# Shaping a nanobody against an Imm53 immunity protein

The target is an Imm53 family immunity protein from Pectobacterium, or possibly one domain of it.

Target sequence: MNNEILLYLQSWYLSKCNGEWEHHHGIDISTIDNPGWKVVLTGENGRRSIEMNNDLDESDWVVIKANDGEFKAYGDPEKLNFIFEKLKEWLD

Starting nanobody: QVQLVESGGGLVRTGGSLRLSCAASGSGSWFVFFKWYRQAPGLQREWIATIILRNAKFYASSVEGRFTGSRENEETVYLYLNNLEPEDTAVYYCEVTDGSTDRNYWGQGTQVTVSS

Co-folded model of the target and the binder:
Amino acid sequence: MNNEILLYLQSWYLSKCNGEWEHHHGIDISTIDNPGWKVVLTGENGRRSIEMNNDLDESDWVVIKANDGEFKAYGDPEKLNFIFEKLKEWLD
Amino acid sequence: QVQLVESGGGLVRTGGSLRLSCAASGSGSWFVFFKWYRQAPGLQREWIATIILRNAKFYASSVEGRFTGSRENEETVYLYLNNLEPEDTAVYYCEVTDGSTDRNYWGQGTQVTVSS
Repeated sequence: MNNEILLYLQSWYLSKCNGEWEHHHGIDISTIDNPGWKVVLTGENGRRSIEMNNDLDESDWVVIKANDGEFKAYGDPEKLNFIFEKLKEWLD
Repeated sequence: QVQLVESGGGLVRTGGSLRLSCAASGSGSWFVFFKWYRQAPGLQREWIATIILRNAKFYASSVEGRFTGSRENEETVYLYLNNLEPEDTAVYYCEVTDGSTDRNYWGQGTQVTVSS
């Protein structure tokens, strides 16, 4: 596993914390029973929109919908790192 | 606010075919996962298919090869029931996951009856 993305997200979170923002916003990562991953980030603004539906087969899929303030993604069990890469791109 | 309606059930002979429809609606919704379940009298509800995208689809072993799901668009999926047997008699339910609210919604169900 590449630690670079984890350290990036950790630094981003620290940069957002101001005594108020972190009470309402952040990153949620969970497994889902489809099976797969769900990743949600809230509390941004002014970001570009993303809509991605990668659909190779029953075991290789990911859907991402992000707007100026929220990133939300679902992916198959092997997609966590891919989703984090796209999240980092959205945050860059 | 989210409404989900199944249709297309009916009475069919053994070996016959049906197409079930599931239509979801709701302002501001993002429908991510559609799932089909069925429930025969006296039995527990059984998962039979999950439809995410055109190719990202999965089936229970009990129906694989006979049933095929398809996603028409963001709001509508179909389930094609082929080579039906009396054991397929059940109420068929659709479930949708709305990514905007993180909630799941069920339809009322549509009856499929397979006669010999």

The site lies mostly on the target's strands. It combines hydrophobic side chains (Trp61, Val63, Tyr74), lysines (Lys38, Lys65, Lys72) and an acidic stretch (Asp55, Asp57, Glu58). Numbering runs sequentially along each chain, without an antibody scheme.

All structures and binding effects here are computed predictions, not experimental measurements. Each candidate makes substitutions in the current lead, initially the starting nanobody, and is compared with it.

## Candidate 1: G99F

The G99F variant's affinity is estimated to be lower than the current lead's. In CDR3, phenylalanine keeps glycine's backbone hydrogen bond to target Lys72 and adds packing against Val63, Lys72 and Tyr74. However, binder Val32 loses target Tyr74, so the ring may be displacing a neighbor in this setting.

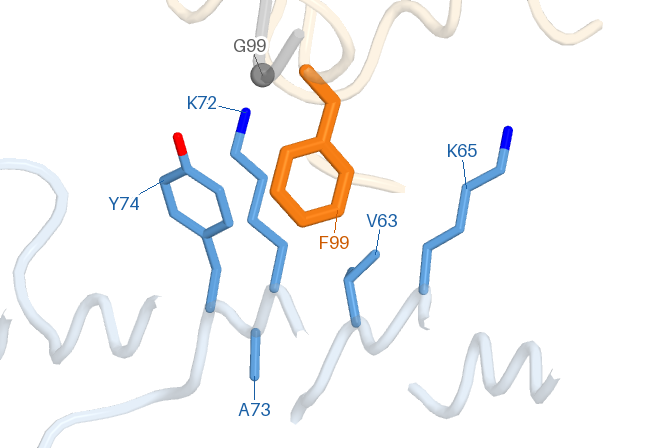
G99F near target Val63, Lys72 and Tyr74, with the old side chain gray, the new one orange and target residues blue. Each close-up shows one of several predicted models, with close polar atoms joined by dashes; the text follows the consensus of the predictions, so the two can differ.

## Candidate 2: V32F and I52E

When V32F and I52E are applied, predicted binding weakens sharply, and no reliable complex emerges. In the lead, Val32 (CDR1) rests on target Tyr74 and Ile52 (CDR2) on target Trp61. A bulky ring could crowd the first contact, or a charge could spoil the second.

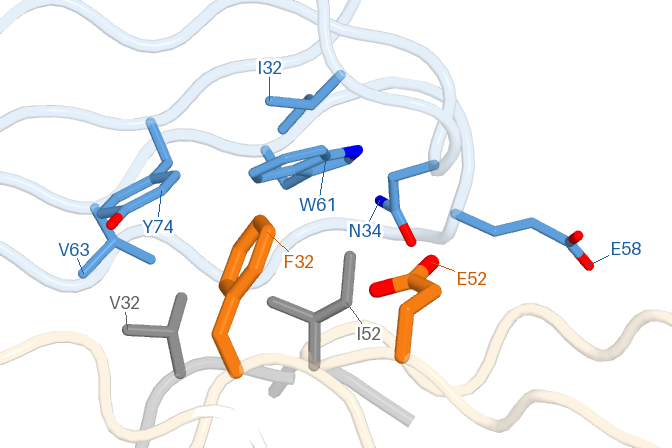
V32F and I52E with target Trp61, Val63 and Tyr74.

## Candidate 3: K57A

K57A has essentially no effect on predicted binding, and is not kept. Lysine and alanine at this CDR2 position both only graze target Glu58, suggesting that the charge contributes little.

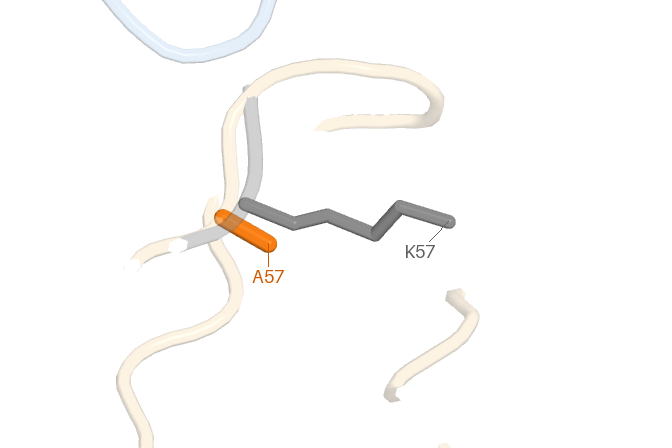
K57A, with no target residue close enough to draw.

## Candidate 4: A56L and K57R

With A56L and K57R, the binder is expected to bind far less avidly. Leucine reaches target Glu58 and Trp61 but lacks Ala56's backbone hydrogen bond to target Asp55, while arginine stays peripheral. Binder Asn55 also loses part of its hold on Asp55, so the pair probably unsettles CDR2.

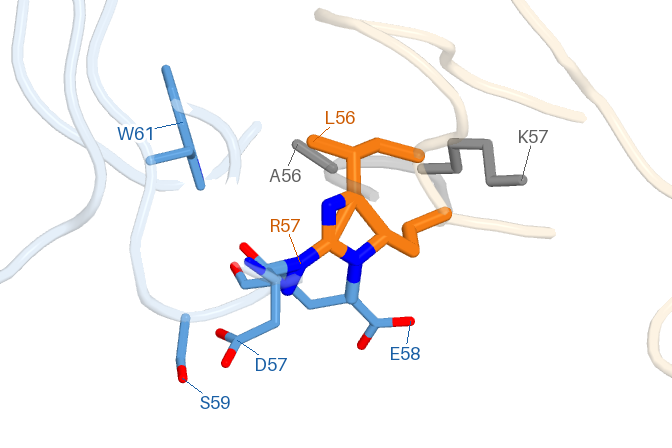
A56L and K57R near target Asp57, Glu58 and Trp61, with the old binder laid onto the new pose.

## Candidate 5: K57I

The modelled interaction between the target and the K57I variant is practically unaffected, and the lead stands. Isoleucine, like lysine, hardly reaches target Glu58, another sign that this side chain matters little.

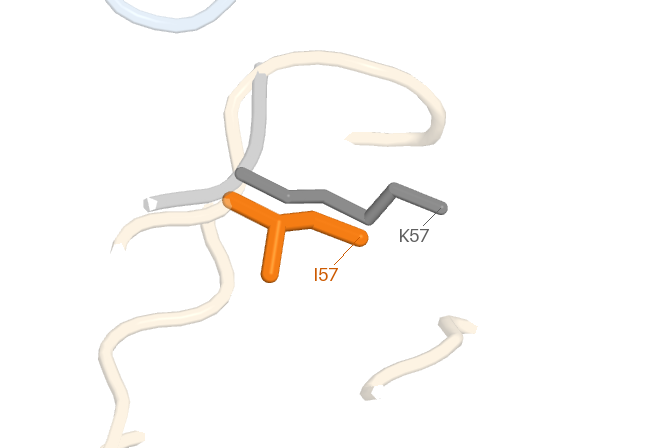
K57I, with no target residue within drawing range.

## Candidate 6: N55R

Consider N55R. Relative to the current lead, predicted affinity is lowered. Asn55 in CDR2 nestles against target Asp55 and hydrogen-bonds with it, whereas arginine only brushes it. Binder Ala56 loses target Asp55 and Trp61 too. A complementary charge apparently cannot make up for a poorer fit.

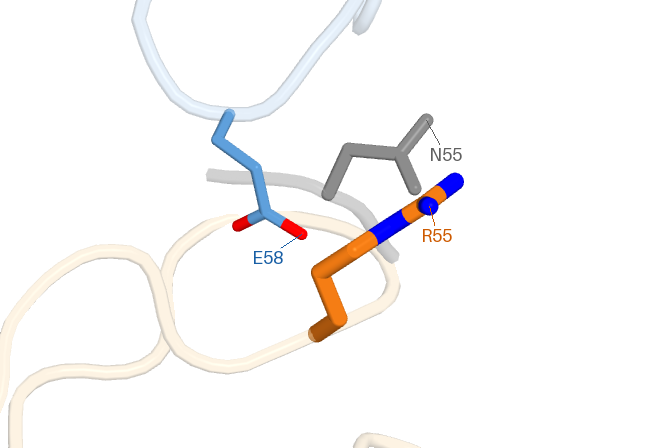
N55R near target Glu58, with the old binder superimposed on the new pose.

## Candidate 7: N55K and S100W

The variant with N55K and S100W is estimated to have higher affinity, and becomes the current lead. Lys55 keeps a backbone hydrogen bond to target Asp55 and extends to Asp57, an acidic setting suited to lysine. In CDR3, Ser100 scarcely met target Lys72, while tryptophan lies against Lys65, Glu70 and Lys72, whose long side chains can cushion a ring. Either substitution could supply the gain.

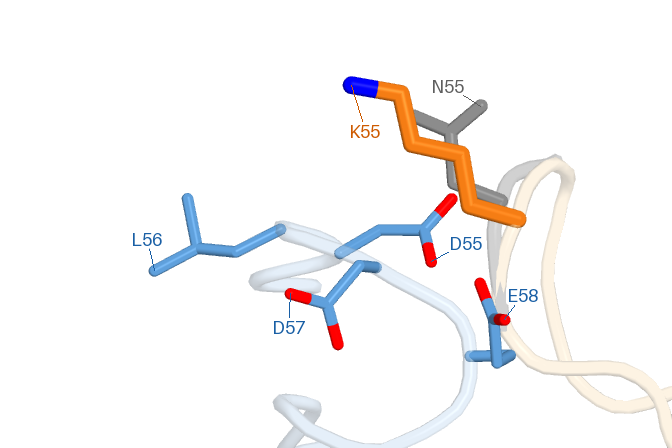
N55K with target Asp55, Leu56, Asp57 and Glu58.

## Candidate 8: L53I and A56R

When L53I and A56R are applied, binding should weaken greatly, and the model finds no convincing placement. In the lead's CDR2, Leu53 contacts target Asn53, Asp55 and Val63, while Ala56 sits against Trp61. Altered branching or a much longer side chain may disrupt that fit.

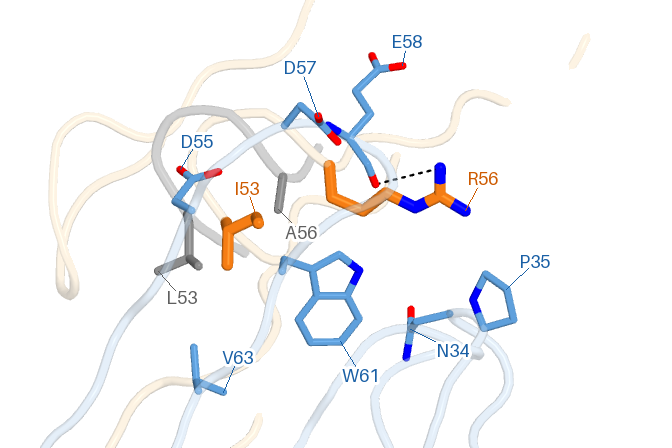
L53I and A56R with target Asp55, Trp61 and Val63.

## Candidate 9: G99F

G99F improves predicted binding this time, and joins the lead. The ring covers target Val63, Lys65, Lys72 and Tyr74, keeping glycine's backbone hydrogen bond to Lys72 but not the one to Tyr74. Binder Trp30 cedes target Lys72 and Tyr74, but Val32 holds its contact. The lead now contains Lys55 and Trp100, which presumably explains the reversal from candidate 1.

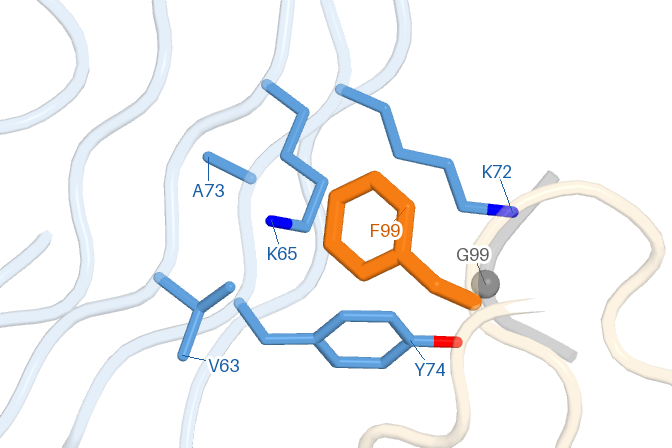
G99F with target Val63, Lys65, Lys72 and Tyr74.

## Candidate 10: V32I and R54P

With V32I and R54P, the binder is predicted to bind much as before, so neither is kept. Isoleucine adds target Val63 to valine's Tyr74 contact. Proline, which has no backbone NH, loses the hydrogen bond from CDR2's Arg54 to target Asp55. Gain and loss may cancel.

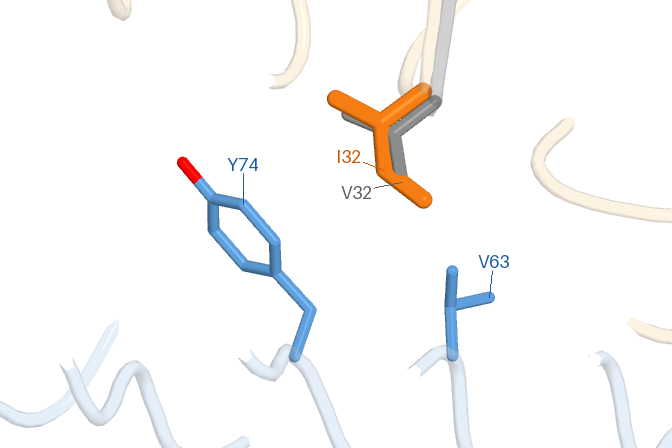
V32I beside target Val63 and Tyr74.

## Candidate 11: L53G and D102R

The computed interaction with the L53G and D102R variant suffers badly, leaving no trustworthy binding geometry. Glycine removes the leucine that meets target Val63. Arginine reverses the charge of CDR3's Asp102, which forms salt bridges with target Lys38 and Lys72. Either could be responsible.

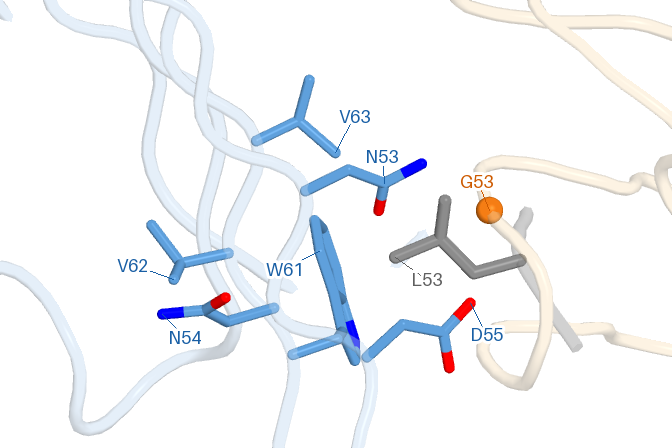
L53G with target Asn53, Asp55 and Val63.

## Candidate 12: V32I and F58L

Consider V32I with F58L. Predicted affinity is raised, and both enter the lead. Ile32 again spans target Val63 and Tyr74. In CDR2, leucine gives up Phe58's packing against target Glu58 and Trp61, while binder Lys57 gains a backbone-to-backbone hydrogen bond with Glu58. Fuller hydrophobic packing and a resettled loop may both help.

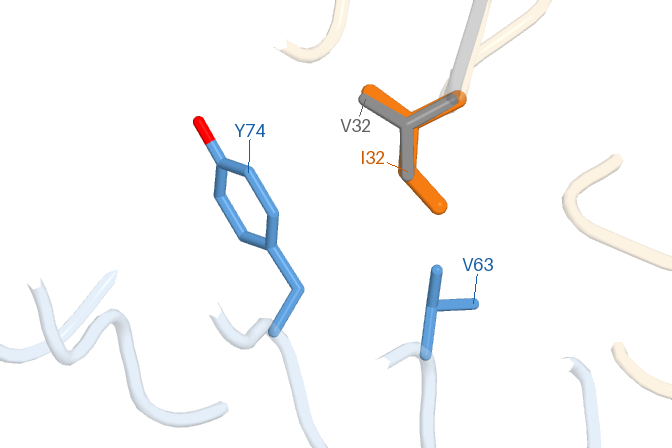
V32I next to target Val63 and Tyr74.

## Candidate 13: W30D and F99Q

The affinity of the W30D and F99Q variant is estimated to be far below the lead's. In CDR1, aspartate forms a salt bridge with target Lys65 but loses tryptophan's contacts with Asn53 and Val63. Gln99 hydrogen-bonds through its backbone to target Lys72 and Tyr74, yet also leaves Val63. Polar bonds seem a poor exchange for aromatic cover here.

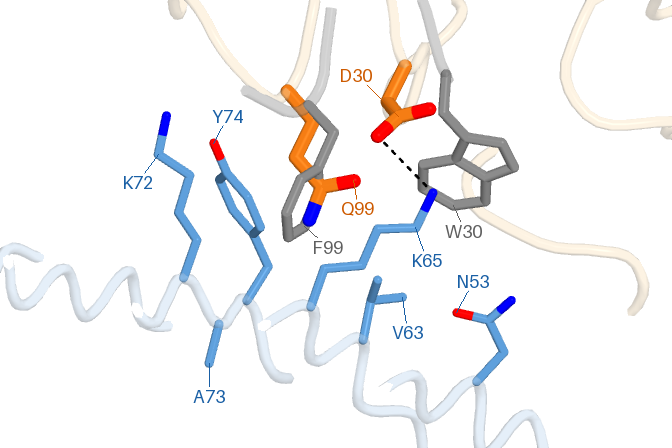
W30D and F99Q with target Val63, Lys65, Lys72 and Tyr74.

## Candidate 14: K55R and F99G

When K55R and F99G are applied, binding should weaken considerably. Arginine retains target Asp55 and Asp57 but loses Leu56. Glycine keeps only backbone hydrogen bonds to target Lys72 and Tyr74, and binder Trp30 returns to those residues. Losing the ring probably hurts, though arginine may share the blame.

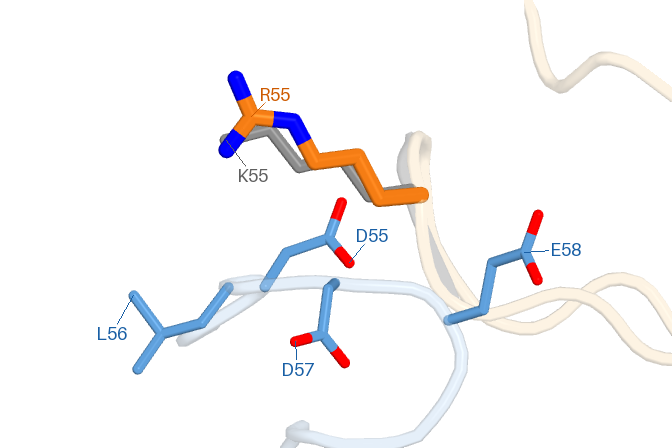
K55R with target Asp55, Leu56 and Asp57.

## Candidate 15: F33W

F33W greatly weakens predicted binding. Phe33 in CDR1 fits among target Ile32, Asn34, Trp61 and Tyr74, and tryptophan keeps all but Trp61. This lone substitution suggests a space closely matched to the smaller ring.

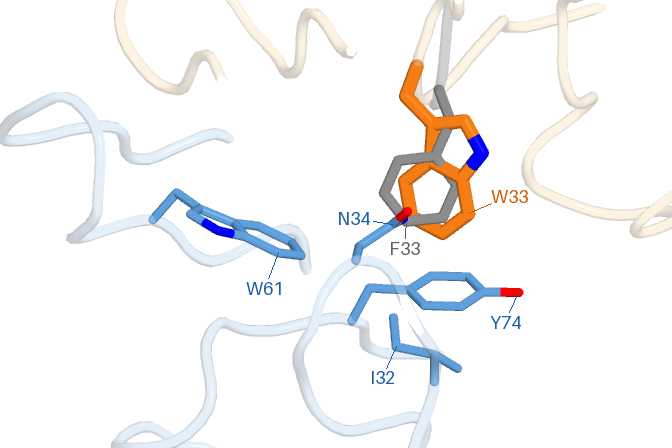
F33W among target Ile32, Asn34, Trp61 and Tyr74.

## Candidate 16: L58M

With L58M, the binder is expected to bind about as before, and leucine stays. Leucine skims target Asn34 and Pro35, and methionine only Asn34, so neither seems to contribute much directly.

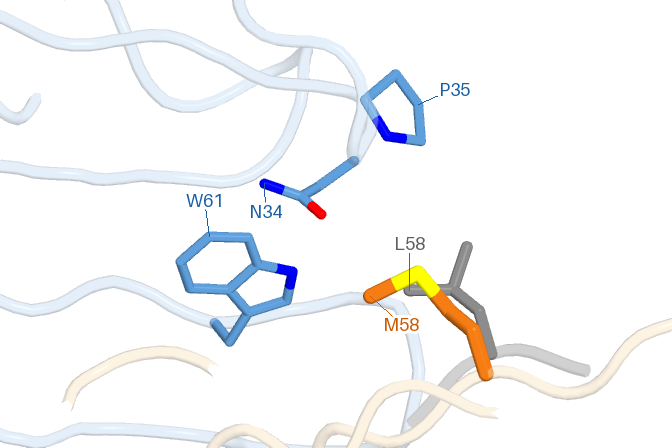
L58M near target Asn34, Pro35 and Trp61.

## Candidate 17: F99D and D102Y

The modelled interaction with the F99D and D102Y variant suffers heavily. Asp99 hydrogen-bonds to target Tyr74 but abandons Val63 and Lys65. Tyr102 leans on target Lys38, without aspartate's salt bridges to Lys38 and Lys72 or its hydrogen bond to Tyr74. CDR3 still has a ring and an acid at these positions, but apparently each is now misplaced.

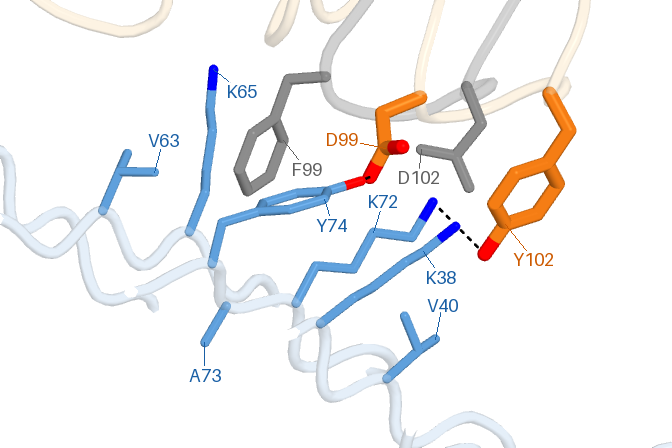
F99D and D102Y with target Lys38, Val63, Lys72 and Tyr74.

## Candidate 18: T50H

Consider T50H. Predicted affinity is lowered substantially. Thr50 in CDR2 has only glancing contact with target Asn34, whereas histidine presses against it and forms a hydrogen bond. These added contacts do not explain the decline.

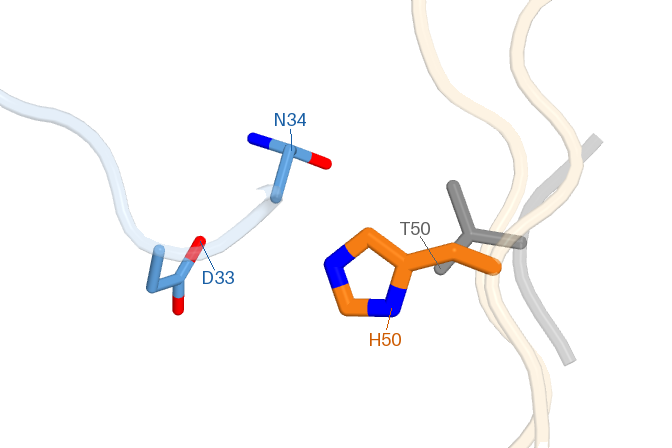
T50H beside target Asp33 and Asn34.

## The final design

Candidate 12 is the best overall, carrying V32I, N55K, F58L, G99F and S100W. Its predicted binding is far better than the starting nanobody's, and its interface is modelled with confidence.

Final sequence: QVQLVESGGGLVRTGGSLRLSCAASGSGSWFIFFKWYRQAPGLQREWIATIILRKAKLYASSVEGRFTGSRENEETVYLYLNNLEPEDTAVYYCEVTDFWTDRNYWGQGTQVTVSS

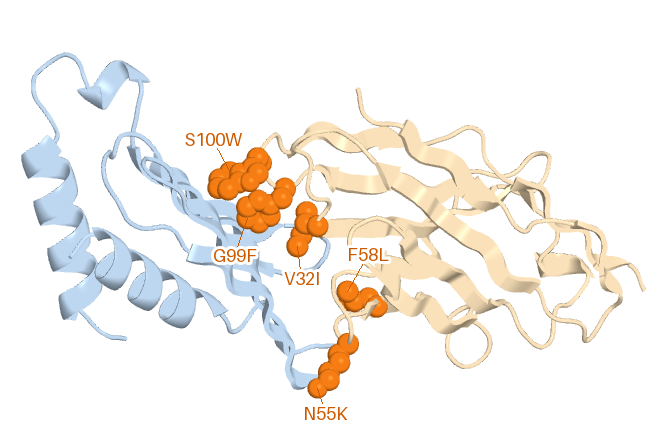
The final complex, with the target pale blue, the binder pale orange and side chains that differ from the start as orange spheres.

## What this target wants

The predictions favor hydrophobic cover for target Trp61, Val63 and Tyr74, supplied by binder Trp30, Ile32, Phe33, Ile52, Leu53 and Phe99. Size and context count: position 33 prefers phenylalanine to tryptophan, and Phe99 helps only in the design that already has Lys55 and Trp100, the latter lying across target Lys65, Glu70 and Lys72.

Around that core, the favored design pairs binder Asp102 with target Lys38 and Lys72, and binder Lys35 with target Asp33. Binder positions 54 to 56 hold target Asp55 through backbone hydrogen bonds, with lysine at 55 and a small alanine at 56. Position 57 tolerates varied side chains, and 58 accepts leucine or methionine.

The predictions argue against histidine at 50, arginine at 55 and tryptophan at 33. On the weaker evidence of paired substitutions, they also disfavor enlarging Ala56, replacing Asp102, and trading the core's hydrophobic side chains for polar ones or glycine.